The target was the reverse transcriptase-like protein from Brevibacillus gelatini.

Target sequence: MLHKAYFDASYNWSNGTATLAYVIYNPKKKAIDKEIFITTTDDSNHAEWIALARLLRKLKELGIKNVIICGDNRNVIDIANGRGKGERNVSKRKIIEEYIPHFKNITFKWVARNENNEADRLSKNKKVKGVKNKIVKDTYITIPKMFDFNFKYREKKKKVIAK

Starting minibinder sequence: QDRFAALIEAMVAVFEEFATGGMSPEEIGRRFAEILAGGPPLSPEDAVEVLREAREVLRDDPDLFMQFEIHFSFLLEERRQ

All structures and binding outcomes described here were computational predictions rather than measurements.

## Variant 1: V57Y, D60S, Q67K

In the starting binder, which served as the first reference, V57Y, D60S and Q67K together reduced predicted binding. Binder Gln67, in helix 4, had hydrogen-bonded to target Ser91 and rested against Ile95, whereas binder Val57 (helix 3) and Asp60 (a loop) had no persistent target contact. A lysine at 67 might have been repelled by target Lys92 and Lys94, but the variant could not be placed reliably and the cause remained open.

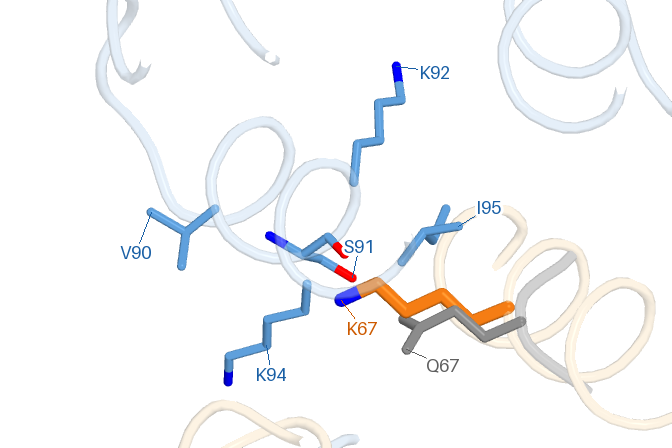
Q67K near target Ser91, Lys92, Lys94 and Ile95, overlaid on the reference pose, with the old side chain gray, the new one orange and target residues blue. Only one of the repeated predictions is pictured each time, with dashes for its possible hydrogen bonds; the discussion ignores those that don't recur across predictions.

## Variant 2: F18E, E77Q, E78D

Computationally, the binder carrying F18E, E77Q and E78D bound less favorably than the reference. Binder Phe18, in helix 1, had lain against target Lys94. In helix 4, Glu77 had formed salt bridges with target Arg54 and Arg57, and Glu78 had only grazed Arg57. No dependable pose emerged, so losing the ring at 18 and losing the charge at 77 were both possible explanations.

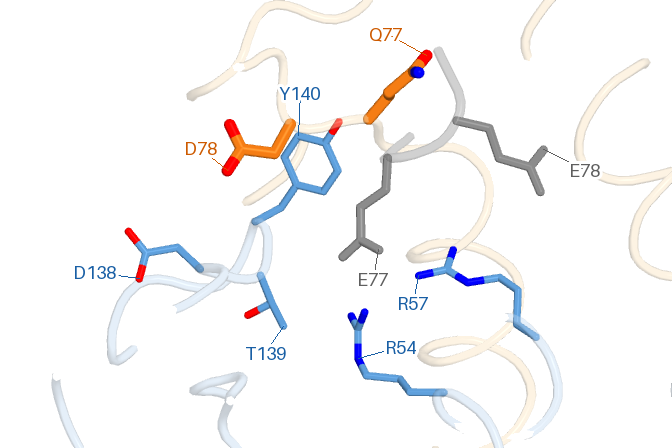
E77Q and E78D near target Arg54, Arg57 and Tyr140, overlaid on the reference pose.

## Variant 3: E56P

Predicted affinity following E56P fell sharply relative to the reference. Binder Glu56 had made no lasting target contact, and the variant's binding mode was unresolved. Because proline lacks a backbone amide hydrogen and strains helices, the likely cause was distortion of helix 3, where neighboring Arg55 paired with target Asp42.

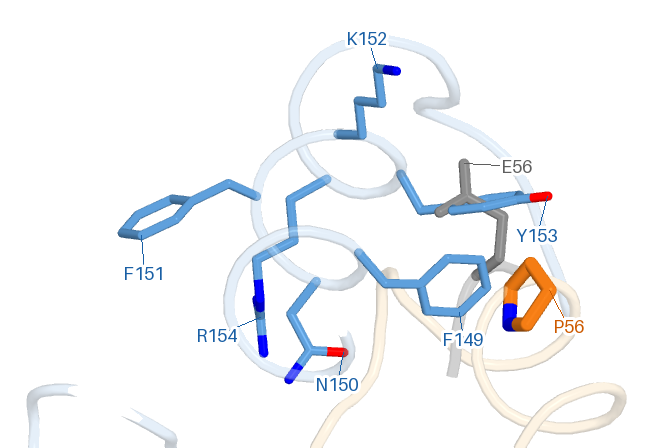
E56P with target Phe151, Tyr153 and Arg154.

## Variant 4: L64F, I70P, L76Q

In this binder, L64F, I70P and L76Q greatly reduced predicted binding. All three lay in helix 4, where Ile70 had packed against target Ile50 and Ala53, Leu76 had met Tyr140, and Leu64 had no consistent target partner. The variant gave no trustworthy pose. A proline midway along the main binding helix was the most plausible culprit, although the polar glutamine at 76 could also have contributed.

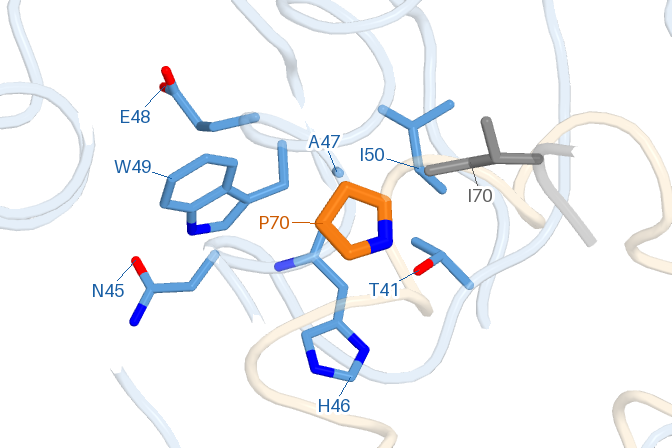
I70P near target His46, Trp49 and Ile50, overlaid on the reference pose.

## Variant 5: D2G, P25A, V48A

The binder carrying D2G, P25A and V48A was computed to bind less well than the reference. Binder Pro25, in helix 2, had sat against target Glu97 and Glu98. Val48, in helix 3, had only brushed target Tyr140 and Thr142, and Asp2, in the N-terminal loop, had no regular contact. Each substitution shrank a side chain, but without a reliable pose the loss could not be traced.

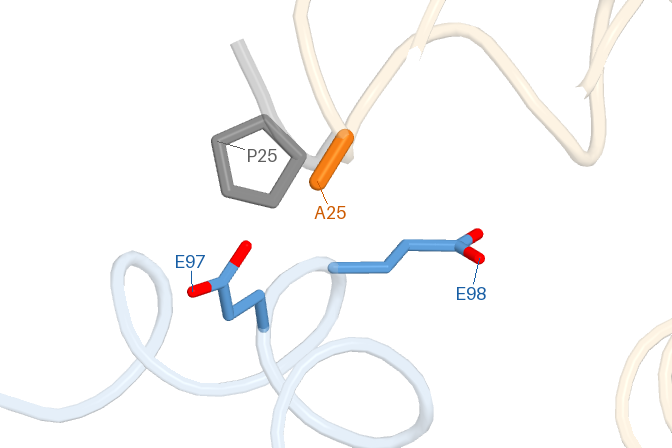
P25A with target Glu97 and Glu98.

## Variant 6: F18Y, Q67L, E69Y

Modeled affinity following F18Y, Q67L and E69Y increased greatly over the reference. Binder Tyr18 preserved the packing against target Lys94 and added a hydrogen bond to Glu97, which phenylalanine could not make. Leu67 gave up the glutamine's hydrogen bond to target Ser91 and its contact with Ile95, lying instead against Ser91 and Lys94. Tyr69, in helix 4, retained the glutamate's hydrogen bond to target Thr39 and its packing against Ile141, and also reached Ile50.

The pose shifted, separating binder Asp63 from target Arg88 and binder Met66 from target Ile95. Tyrosine, which offers both a ring for packing and a hydroxyl, appeared to suit these mixed polar and nonpolar sites, although no substitution could be credited alone. All three were carried forward in the new reference.

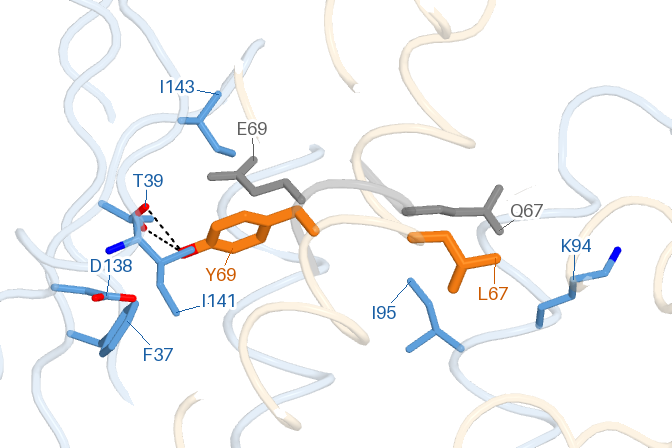
E69Y and Q67L with target Phe37, Thr39, Lys94, Ile95 and Ile141.

## Variant 7: P25K, L42I, D60S

In this binder, P25K, L42I and D60S lowered predicted binding. Like the proline, binder Lys25 lay against target Glu97 and Glu98, and it added a hydrogen bond to the Glu97 backbone. However, it formed no salt bridge, and binder Tyr18 lost its hydrogen bond to Glu97. That exchange may have been unfavorable, although loop positions 42 and 60, which stayed clear of the target, could have acted indirectly.

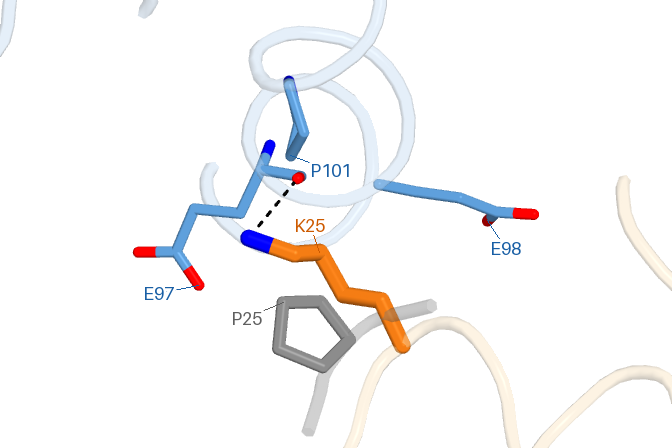
P25K with target Glu97, Glu98 and Pro101.

## Variant 8: L64Y

Computationally, the binder carrying L64Y compared unfavorably with the reference. Binder Leu64 had only skimmed target Ser91, whereas the tyrosine packed against Lys94 and Ile161. The pose moved, bringing binder Val12 and Phe15 onto the target's C-terminal tail while breaking the contacts of binder Pro25 with target Glu98 and binder Leu67 with target Ser91. The added peripheral packing apparently did not make up for the altered fit.

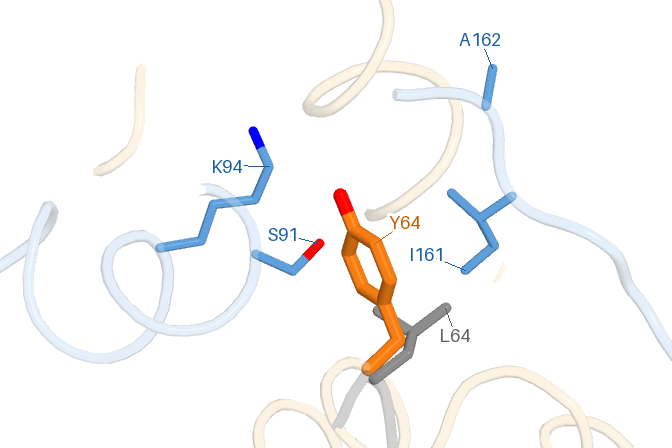
L64Y with target Ser91, Lys94, Ile161 and Ala162.

## Variant 9: E9A, P25A, Y69Q

Predicted affinity following E9A, P25A and Y69Q decreased relative to the reference. Binder Gln69 hydrogen-bonded to the backbone of target Thr40 but lacked the tyrosine's contacts with Thr39, Ile50 and Ile141. Ala25 touched target Glu98 but no longer Glu97, and position 9, in helix 1, remained outside the interface. The pose shifted, and binder Tyr18 lost its hydrogen bond to Glu97. Reduced packing at 69 and 25 was a reasonable explanation, but their effects could not be separated.

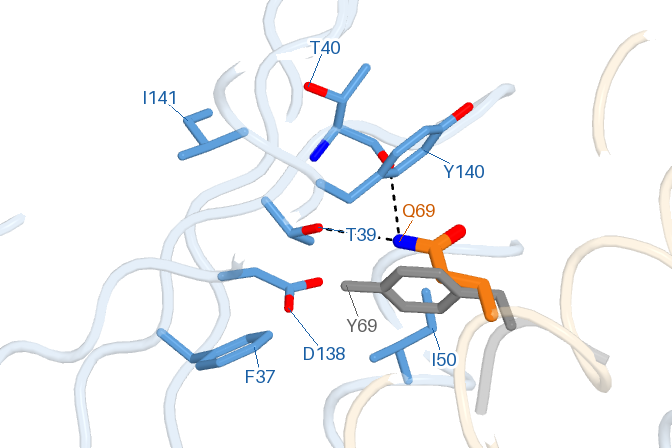
Y69Q with target Thr39, Thr40, Ile50 and Ile141.

## Variant 10: F74Y

In this binder, F74Y markedly weakened predicted binding. Binder Phe74, in helix 4, had packed against target Ala53, Arg54 and Arg57. The tyrosine kept the arginine contacts and hydrogen-bonded to the backbone of Ala53 and Arg54, but the pose shifted and binder Leu76 left target Tyr140. This suggested that the ring already fitted closely against the target helix, with no room for a hydroxyl unless the binder moved.

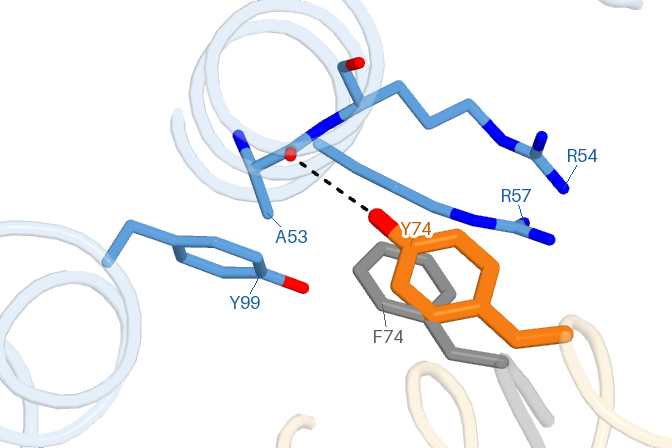
F74Y with target Ala53, Arg54, Arg57 and Tyr99.

## Variant 11: E26V, R52P, F65L

The binder carrying E26V, R52P and F65L was computed to bind far less favorably than the reference. Binder Glu26 (helix 2) had been in marginal contact with target Glu98 and Pro101, as had binder Arg52 (helix 3) with target Pro144. Phe65 (helix 4) had no stable target contact. No credible pose was obtained. Damage to the binder's fold seemed likeliest, particularly from another proline in helix 3, but this was not tested in isolation.

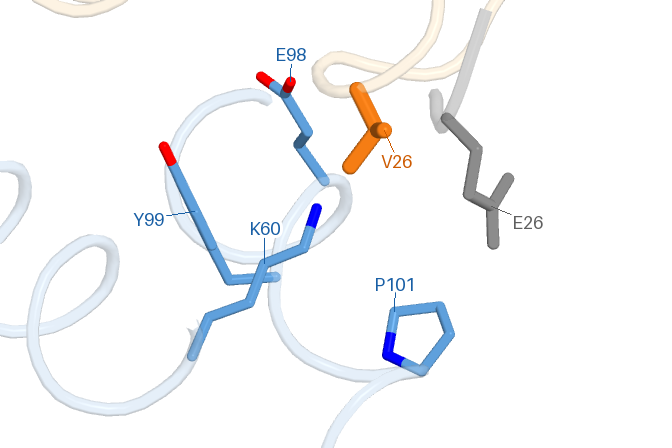
E26V near target Lys60, Glu98 and Pro101, overlaid on the reference pose.

## Variant 12: L67I

Modeled affinity following L67I declined from that of the reference. Binder Leu67 had packed against target Ser91 and Lys94, and the isoleucine kept Ser91 but exchanged Lys94 for Ile95. As the two side chains are similar in size and hydrophobicity, shape probably mattered: leucine branches farther from the backbone and may have fitted better along the aliphatic part of Lys94.

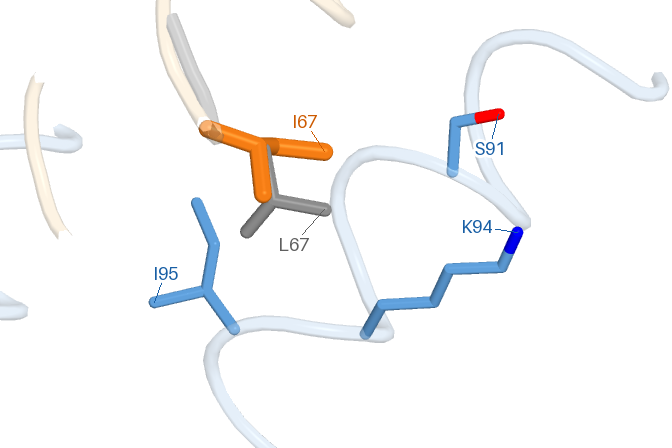
L67I with target Ser91, Lys94 and Ile95.

## Variant 13: S73T

In this binder, S73T improved predicted binding. Binder Ser73, in helix 4, had touched target Ile141, whereas the threonine packed against Tyr140. In helix 3, binder Leu51 gained contact with target Thr142, and binder Arg55 gained hydrogen bonds to Thr142 and the Ile143 backbone, although binder Arg80 stopped packing against Tyr140. The added methyl group may have seated this target loop more snugly against the binder. The variant became the reference.

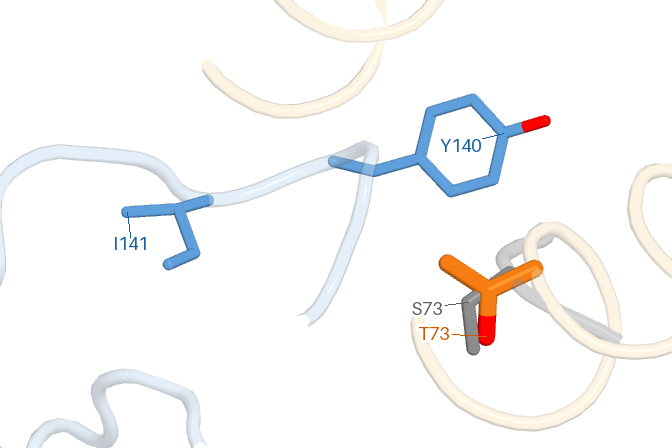
S73T with target Tyr140 and Ile141.

## Variant 14: A47K, L64F, E77Q

Computationally, the binder carrying A47K, L64F and E77Q bound much less favorably than the reference. Binder Gln77 made only neutral hydrogen bonds to target Arg54 and Arg57 in place of the glutamate's salt bridges. Lys47, in helix 3, met target Tyr140 as the alanine had, and Phe64, like the leucine, scarcely reached target Ser91.

The pose shifted, detaching binder Leu51 and Arg55 from target Thr142, though it also ended a like-charge approach between binder Arg52 and target Arg154. Both variants containing E77Q fared worse, consistent with a need for negative charge there, but both carried other substitutions.

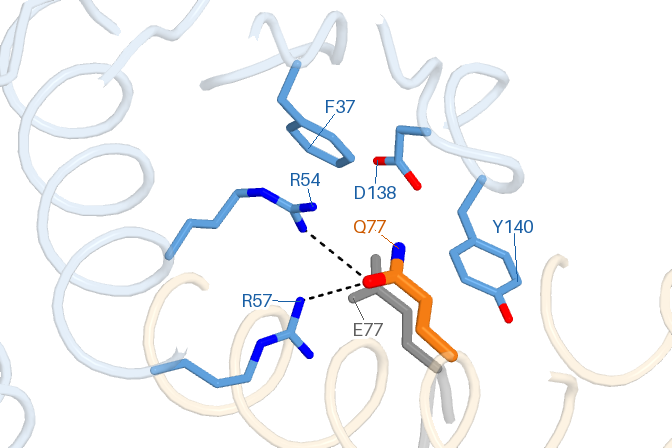
E77Q with target Arg54, Arg57 and Tyr140.

## Variant 15: D63P

Predicted affinity following D63P dropped steeply relative to the reference. Binder Asp63, near the start of helix 4, had hydrogen-bonded to target His46 and formed a salt bridge with Lys92. Proline merely rested against Ser91 and Lys92. In the shifted pose, binder Met66 and Leu67 gained packing against target Ile95 and the Arg52–Arg154 approach was relieved, but binder Leu51 and Arg55 lost target Thr142. Since proline is often tolerated in a helix's first turn, loss of the charged anchor was the likelier cause.

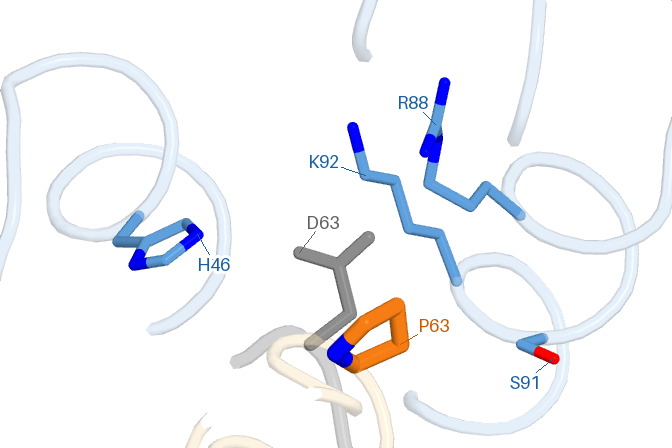
D63P with target His46, Arg88, Ser91 and Lys92.

## Final design and target preferences

The best design was variant 13, combining F18Y, Q67L, E69Y and S73T. It had a confidently modeled interface and was predicted to bind far better than the starting binder.

Final sequence: QDRFAALIEAMVAVFEEYATGGMSPEEIGRRFAEILAGGPPLSPEDAVEVLREAREVLRDDPDLFMLFYIHFTFLLEERRQ

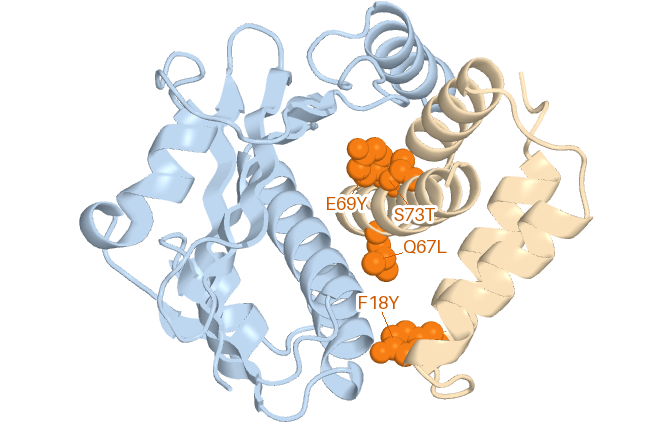
The whole final complex, with the target pale blue, the binder pale orange and side chains differing from the start as orange spheres.

The predictions favored a nonpolar face on binder helix 4, with Met66, Ile70 and Phe74 covering the target helix from His46 to Arg57. Acidic residues flanked it, Asp63 pairing with target His46 and Lys92, and Glu77 with Arg54 and Arg57. Single substitutions supported aspartate at 63, leucine over isoleucine at 67, threonine over serine at 73 and phenylalanine over tyrosine at 74.

Tyrosines at binder positions 18 and 69 were favored as part of a combined change. In the final model, Tyr18 engaged target Lys94 and Glu97 close to binder Pro25, while Tyr69 packed against target Ile50 and hydrogen-bonded to Asp138 rather than Thr39. Nonpolar binder residues at 47, 48, 51 and 76 joined Thr73 around target Tyr140. Binder Arg55 linked target Asp42, Thr142 and Ile143, and binder Glu56 paired with target Arg154.

The predictions disfavored prolines within helices 3 and 4, aromatic bulk at 64 and removal of the acidic anchors, although several of these changes were tested only in combination. New contacts did not improve predicted binding when they came with the loss of established packing or charge pairs.